# Nanobody mutations against a cupredoxin domain-containing protein

The target is a cupredoxin domain-containing protein from an unclassified Piscinibacter.

Target sequence: METRTMMTTARHWVAALMALHTLPAQAGDHVVPQKGNAFAVKRLEIRVGDTVRFLNLDPVPHNAFSLSPGNPFDTKILTKGESRDISFDNPGIVDIECAIHPGMQMSIEVRR

Starting nanobody, numbered sequentially along the chain: EVQLVESGGGLVQAGGSLRLSCVASGITIRNRYMAWYRQPPGNERDWVATIYGTSTVYADSVKGRFTVSRDNAKNTLYLQMNSLEPEDTATYYCWDAYSKIWGQGTLVTVSS

Co-folded model of the target and the binder:
Amino acid sequence: METRTMMTTARHWVAALMALHTLPAQAGDHVVPQKGNAFAVKRLEIRVGDTVRFLNLDPVPHNAFSLSPGNPFDTKILTKGESRDISFDNPGIVDIECAIHPGMQMSIEVRR
Amino acid sequence: EVQLVESGGGLVQAGGSLRLSCVASGITIRNRYMAWYRQPPGNERDWVATIYGTSTVYADSVKGRFTVSRDNAKNTLYLQMNSLEPEDTATYYCWDAYSKIWGQGTLVTVSS
């Protein structure tokens, strides 16, 4: 069996499965847009030391904050088009919310 | 136990002014994201204003007419509402982003 490349590989012509081709997460950089009073990504897996850019695409303000003990942070207020990079230095599950809009939340799993 | 109690609502003519208060207990409102929301009759709650430290942000529909502030000594959040319009008729709620506690609300009715 041939190894998988960055492009799609078909191993045994697994039939017509609409297997979404996932690009490997690049070390260092991830972008999470904020649009429609929501994080565009609800669950994200990253590695220790990666950064995540929270980018406000809404006309209303947002932030992104965490009270999770291993990775607390607050981007502070982001207006339309503003972004902030947050580094995640500890493994674990990080619950992230907007302090302005109730129910606006996501999680990040930080893997070693 | 976190508790938020709003007051100051009432009936006011269009063009008038009103100041709402939200007295907090069980938290110190200093250096927290606190917000005002409103729920028009038969509608969802809409964000009005948020304060954190000295930073304030407003929904476009109230910008320039409403001012959020706080009195740390009284542990009280305020919403000064000027140039009121019939569309401002709603139950107004105070919200603490960290505890996720809502107040009971105070009704504002703006007559033509």

All structures and effects on binding here are a model's plausible estimates, not measurements.

## Trial 1

Binder Tyr33 hydrogen-bonds to target Asn63 and Asp74 and rests against Ala99, while binder Val57 touches target Pro61. What does Tyr33→Leu/Val57→Ile do?

Prediction: The pair is expected to reduce affinity sharply, and no reliable bound arrangement emerges. Leucine cannot supply tyrosine's hydrogen bonds, a possible cause, though this trial cannot separate the mutations.

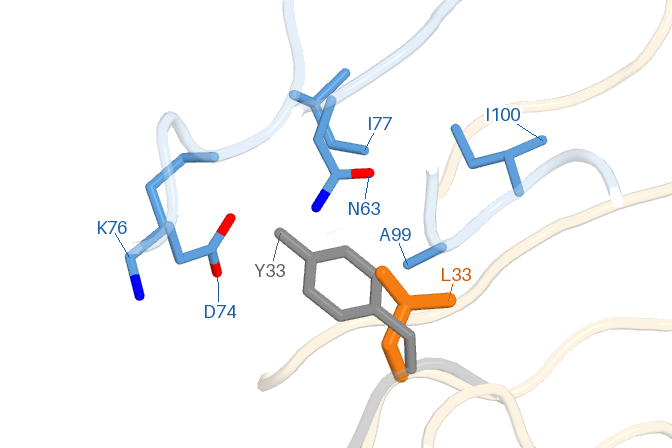
Tyr33→Leu overlaid on the earlier pose, with the old side chain gray, the new orange, and target residues including Asn63 and Asp74 blue. Each close-up shows one of several predicted models, with close polar atoms joined by dashes; the text follows the consensus of the predictions, so the two can differ.

## Trial 2

In the binder's CDR3, Ala97 sits against target Ala99. How does Ala97→Ile fare?

Prediction: It is expected to reduce affinity greatly. Isoleucine additionally reaches target Phe65, but binder Tyr37 loses its hydrogen bond to the target's Ile100 backbone, and binder Trp47 and Trp95 lose some packing. The added bulk probably wedges the surfaces apart.

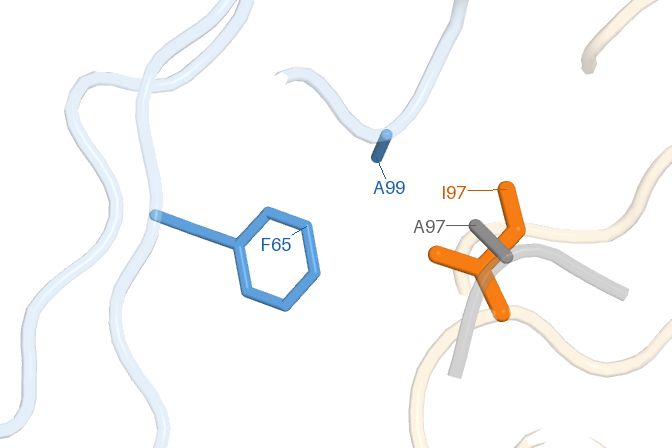
Ala97→Ile beside target Phe65 and Ala99.

## Trial 3

Binder Tyr33 bonds to target Asn63 and Asp74, and binder Thr50 contacts target Ile100. What follows from Tyr33→Glu/Thr50→His?

Prediction: Much lower affinity is expected, and the complex cannot be modelled confidently. Glutamate may repel target Asp74, histidine may crowd target Ile100, or both.

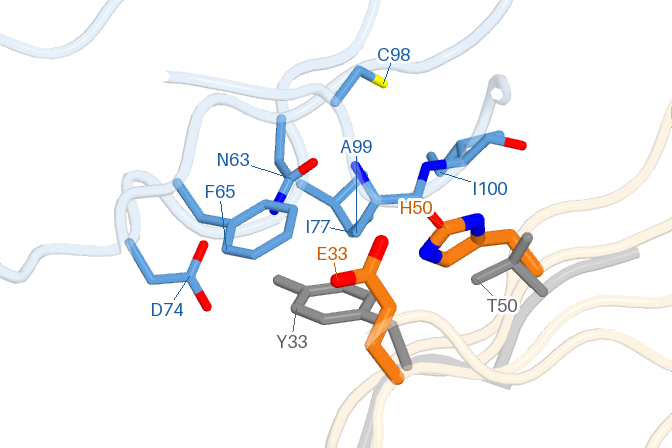
Tyr33→Glu/Thr50→His overlaid on the earlier pose, near target Asn63, Asp74 and Ile100.

## Trial 4

Val57, in the binder's CDR2, leans on target Pro61. What does Val57→Ile do alone?

Prediction: Affinity is expected to stay about the same, so the starting design remains the baseline. Isoleucine adds contact with target Ile77, while binder Thr50 leaves target Ile100; gains and losses may cancel. This points to Tyr33→Leu as the problem in trial 1.

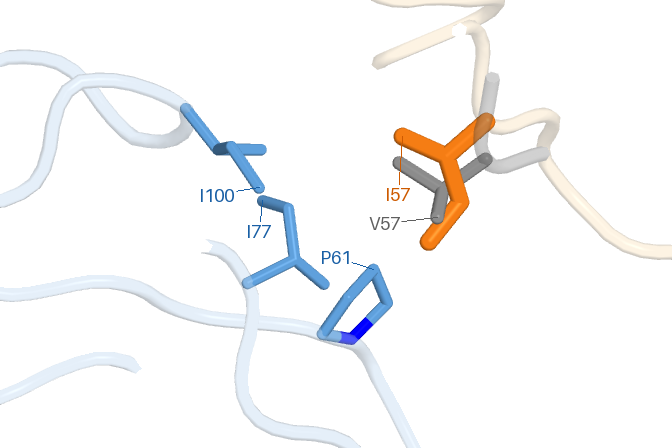
Val57→Ile with target Pro61, Ile77 and Ile100.

## Trial 5

Binder Thr50, also in CDR2, lies against target Ile100. What is the effect of Thr50→Phe?

Prediction: The mutation is expected to reduce affinity severely. The nanobody finds no convincing placement, perhaps because the space beside target Ile100 is too tight for a ring.

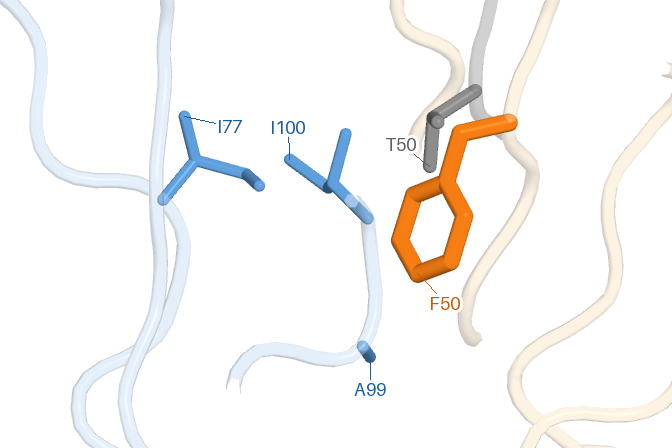
Thr50→Phe near target Ile77, Ala99 and Ile100.

## Trial 6

Binder Met34 in CDR1 makes no consistent target contact, whereas Val57 touches target Pro61. How does Met34→Ile/Val57→Leu compare?

Prediction: Together they are expected to enhance affinity, and both enter the baseline. Leu57 spans target Pro61 and Ile77, binder Tyr98 gains target Phe65, and Ile34 still lacks a lasting contact. Similar contacts brought no benefit in trial 4, so leucine's shape or an internal effect of Ile34 may be responsible.

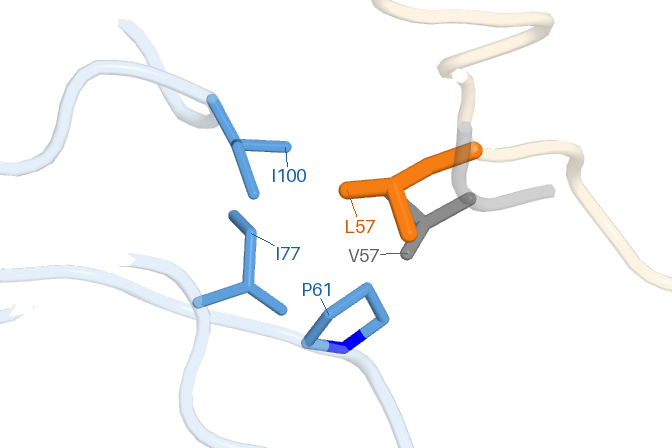
Val57→Leu with target Pro61, Ile77 and Ile100.

## Trial 7

Tyr98 in the binder's CDR3 covers target Phe65 and Leu67. What happens with Tyr98→Gly?

Prediction: A large reduction in affinity is expected. Glycine keeps no stable contact, presumably leaving this hydrophobic patch exposed, and may also loosen the loop.

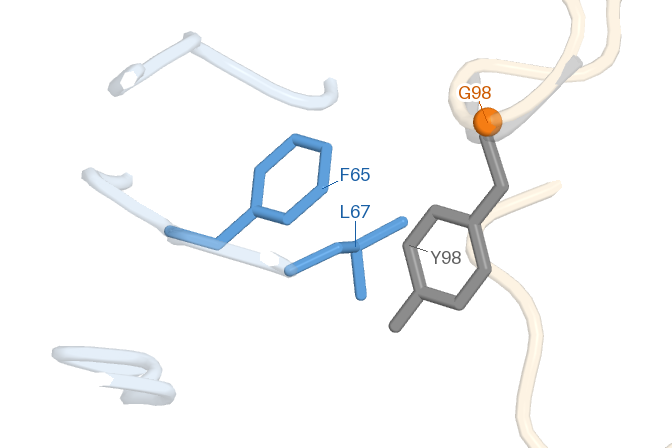
Tyr98→Gly beside target Phe65 and Leu67.

## Trial 8

Binder Leu57 contacts target Pro61 and Ile77. How does Leu57→Pro fare?

Prediction: Proline is expected to enhance affinity and joins the baseline. It touches target Pro61, while binder Thr50 regains target Ile100 and binder Tyr33 settles against target Asn63. Its compact ring may stiffen CDR2 while preserving nonpolar contact.

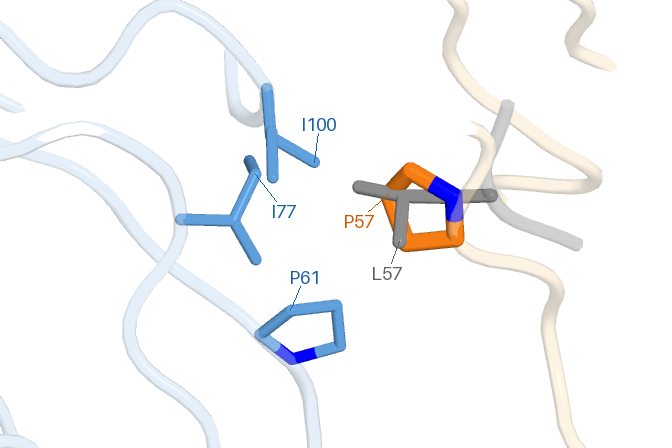
Leu57→Pro with target Pro61, Ile77 and Ile100.

## Trial 9

Binder Thr50 meets target Ile100, and binder Tyr98 meets target Phe65 and Leu67. What does Thr50→Val/Tyr98→Arg do?

Prediction: This combination is expected to reduce affinity greatly. Valine retains the Ile100 contact, but arginine only grazes Leu67. Lost aromatic packing is a likely cause, although removing threonine's hydroxyl could also matter.

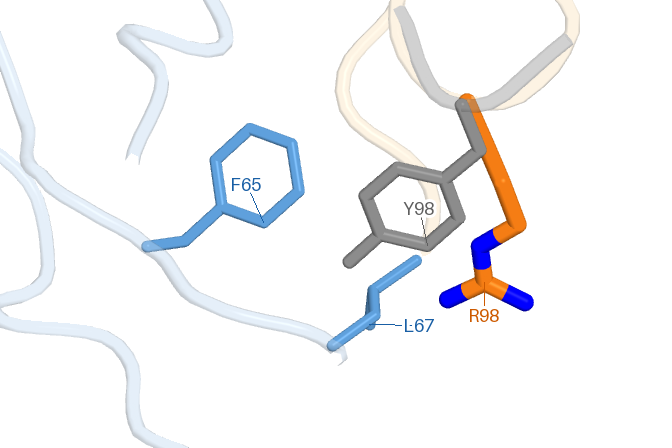
Tyr98→Arg beside target Phe65 and Leu67.

## Trial 10

Tyr33 in the binder's CDR1 hydrogen-bonds to target Asn63 and Asp74 and also touches Ile77 and Ala99. What about Tyr33→Leu alone?

Prediction: Expected affinity falls steeply, with no dependable binding geometry. This partly polar site appears to need tyrosine's reach and hydroxyl, which leucine lacks.

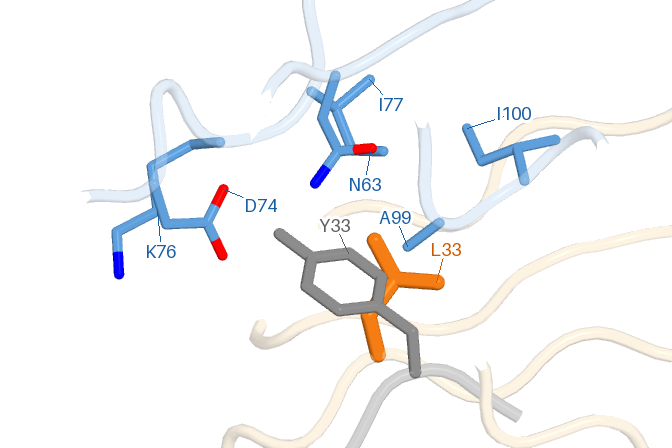
Tyr33→Leu near target Asn63, Asp74, Ile77 and Ala99.

## Trial 11

Lys100 in the binder's CDR3 forms a salt bridge with target Glu97. What results from Lys100→His?

Prediction: Histidine is expected to enhance affinity and is carried forward. A hydrogen bond to Glu97 replaces the salt bridge. The contacts alone do not explain the gain, though a less flexible side chain may cost less to immobilize.

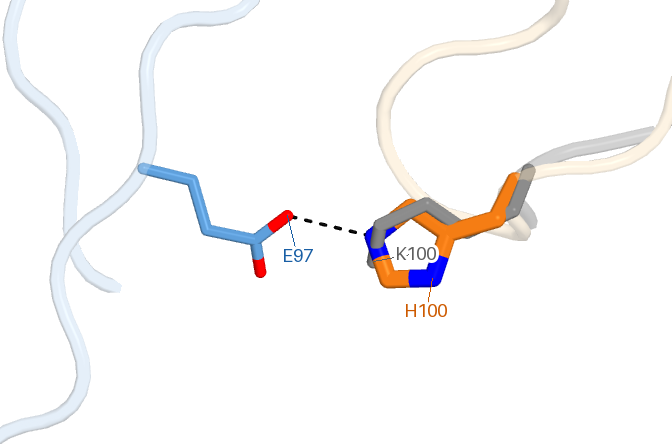
Lys100→His beside target Glu97.

## Trial 12

Binder Ser55 in CDR2 just brushes target Ile77, and binder Tyr98 covers target Phe65 and Leu67. How does Ser55→Asp/Tyr98→Asp compare?

Prediction: The pair is expected to reduce affinity sharply. Asp55 rests against Ile77, while Asp98 keeps Leu67 but loses Phe65. Both put charge beside hydrophobic target residues, so either could be costly.

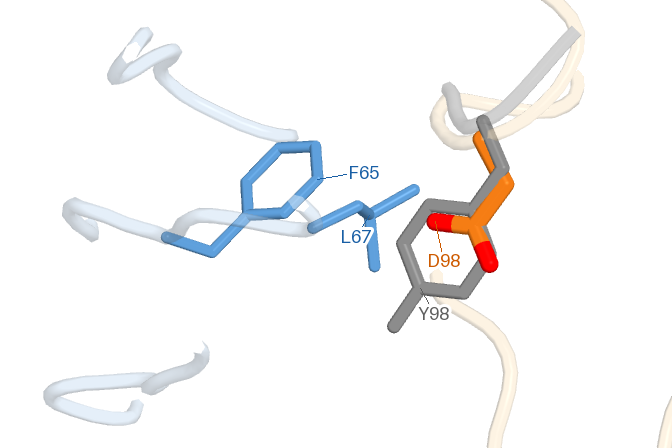
Tyr98→Asp with target Phe65 and Leu67.

## Trial 13

Binder Thr50 contacts target Ile100, and binder Ser55 skims target Ile77. What follows from Thr50→Asn/Ser55→Phe?

Prediction: Affinity is expected to be far lower. Asn50 still meets Ile100, and Phe55 reaches target Pro61 and Ile77, so the contacts offer no clear explanation and neither mutation can be singled out.

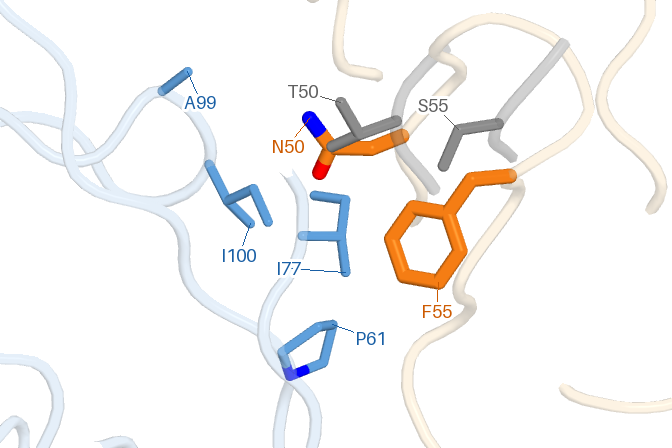
Thr50→Asn/Ser55→Phe near target Pro61, Ile77 and Ile100.

## Trial 14

In the current baseline, binder Pro57 touches both target Pro61 and Ile77. What does Pro57→Ser do?

Prediction: Serine is expected to reduce affinity greatly. It hardly reaches either residue, and probably sacrifices both nonpolar packing and backbone rigidity.

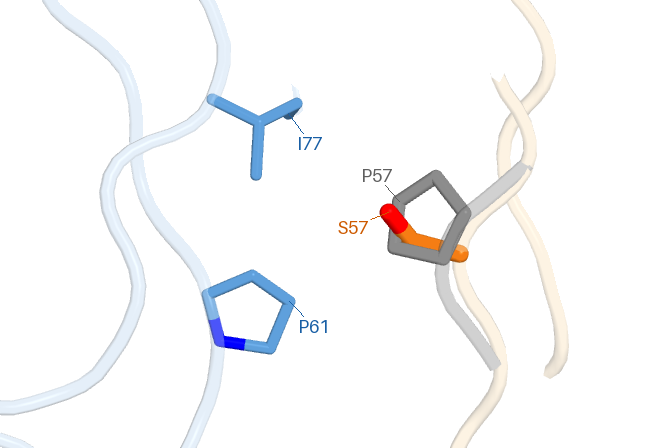
Pro57→Ser beside target Pro61 and Ile77.

## Trial 15

Binder Ser55 makes only glancing contact with target Ile77. How does Ser55→Tyr fare?

Prediction: It is expected to reduce affinity, even though tyrosine now lies against Ile77. That contact does not account for the loss; perhaps a bulky ring suits this part of CDR2 poorly.

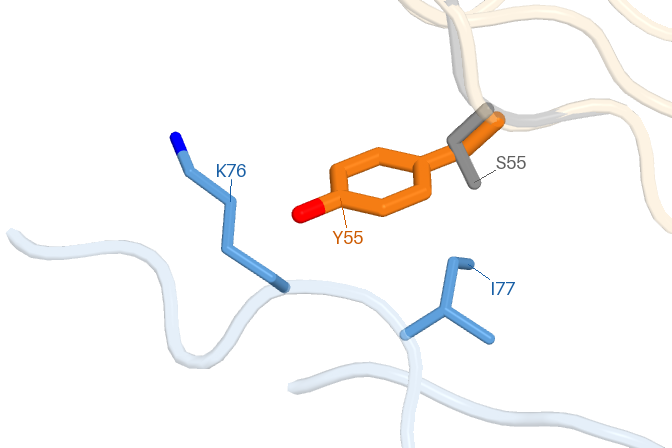
Ser55→Tyr near target Lys76 and Ile77.

## Trial 16

Binder Tyr52 in CDR2 rests on target Lys76, and binder Pro57 on target Pro61 and Ile77. What happens with Tyr52→Leu/Pro57→Ala?

Prediction: A steep reduction in affinity is expected. Leu52 merely grazes target Asp74 and Lys76, and Ala57 keeps only Pro61. Thinner packing at either position could be the cause.

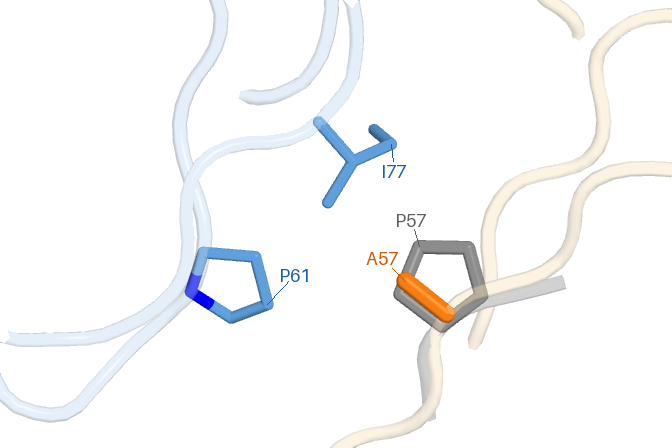
Pro57→Ala with target Pro61 and Ile77.

## The resulting design

The best design is the baseline from trial 11, carrying Met34→Ile/Val57→Pro/Lys100→His. Together these mutations are expected to enhance affinity greatly over the start, and the interface is modelled with confidence.

Final sequence: EVQLVESGGGLVQAGGSLRLSCVASGITIRNRYIAWYRQPPGNERDWVATIYGTSTPYADSVKGRFTVSRDNAKNTLYLQMNSLEPEDTATYYCWDAYSHIWGQGTLVTVSS

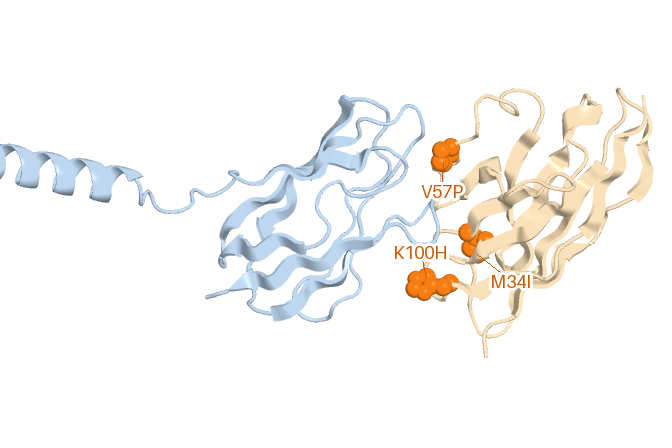
The final complex, with the target pale blue, the binder pale orange and side chains that differ from the start as orange spheres.

## What this target wants

The predictions favor a close fit around the target loop bearing Ala99, Ile100 and Pro102. Binder Tyr37, Trp47, Trp95 and Trp102 surround it with aromatic rings, though none is tested by mutation. Beside them, binder Thr50 and Ala97 appear best kept small.

Elsewhere, the predictions favor binder Tyr33 for hydrogen bonds to target Asn63 and Asp74, and binder Tyr98 for covering target Phe65 and Leu67. They prefer proline at binder position 57, against target Pro61 and Ile77, and histidine over lysine at binder position 100, facing target Glu97. Binder Ile34 and Tyr52 are retained, but their individual contributions remain unresolved.

In the binder, the predictions argue against replacing tyrosine at 33 or 98 with the smaller or charged residues tried, adding bulk at 50, 55 or 97, and placing serine at 57. An extra contact is not by itself a sign of higher predicted affinity.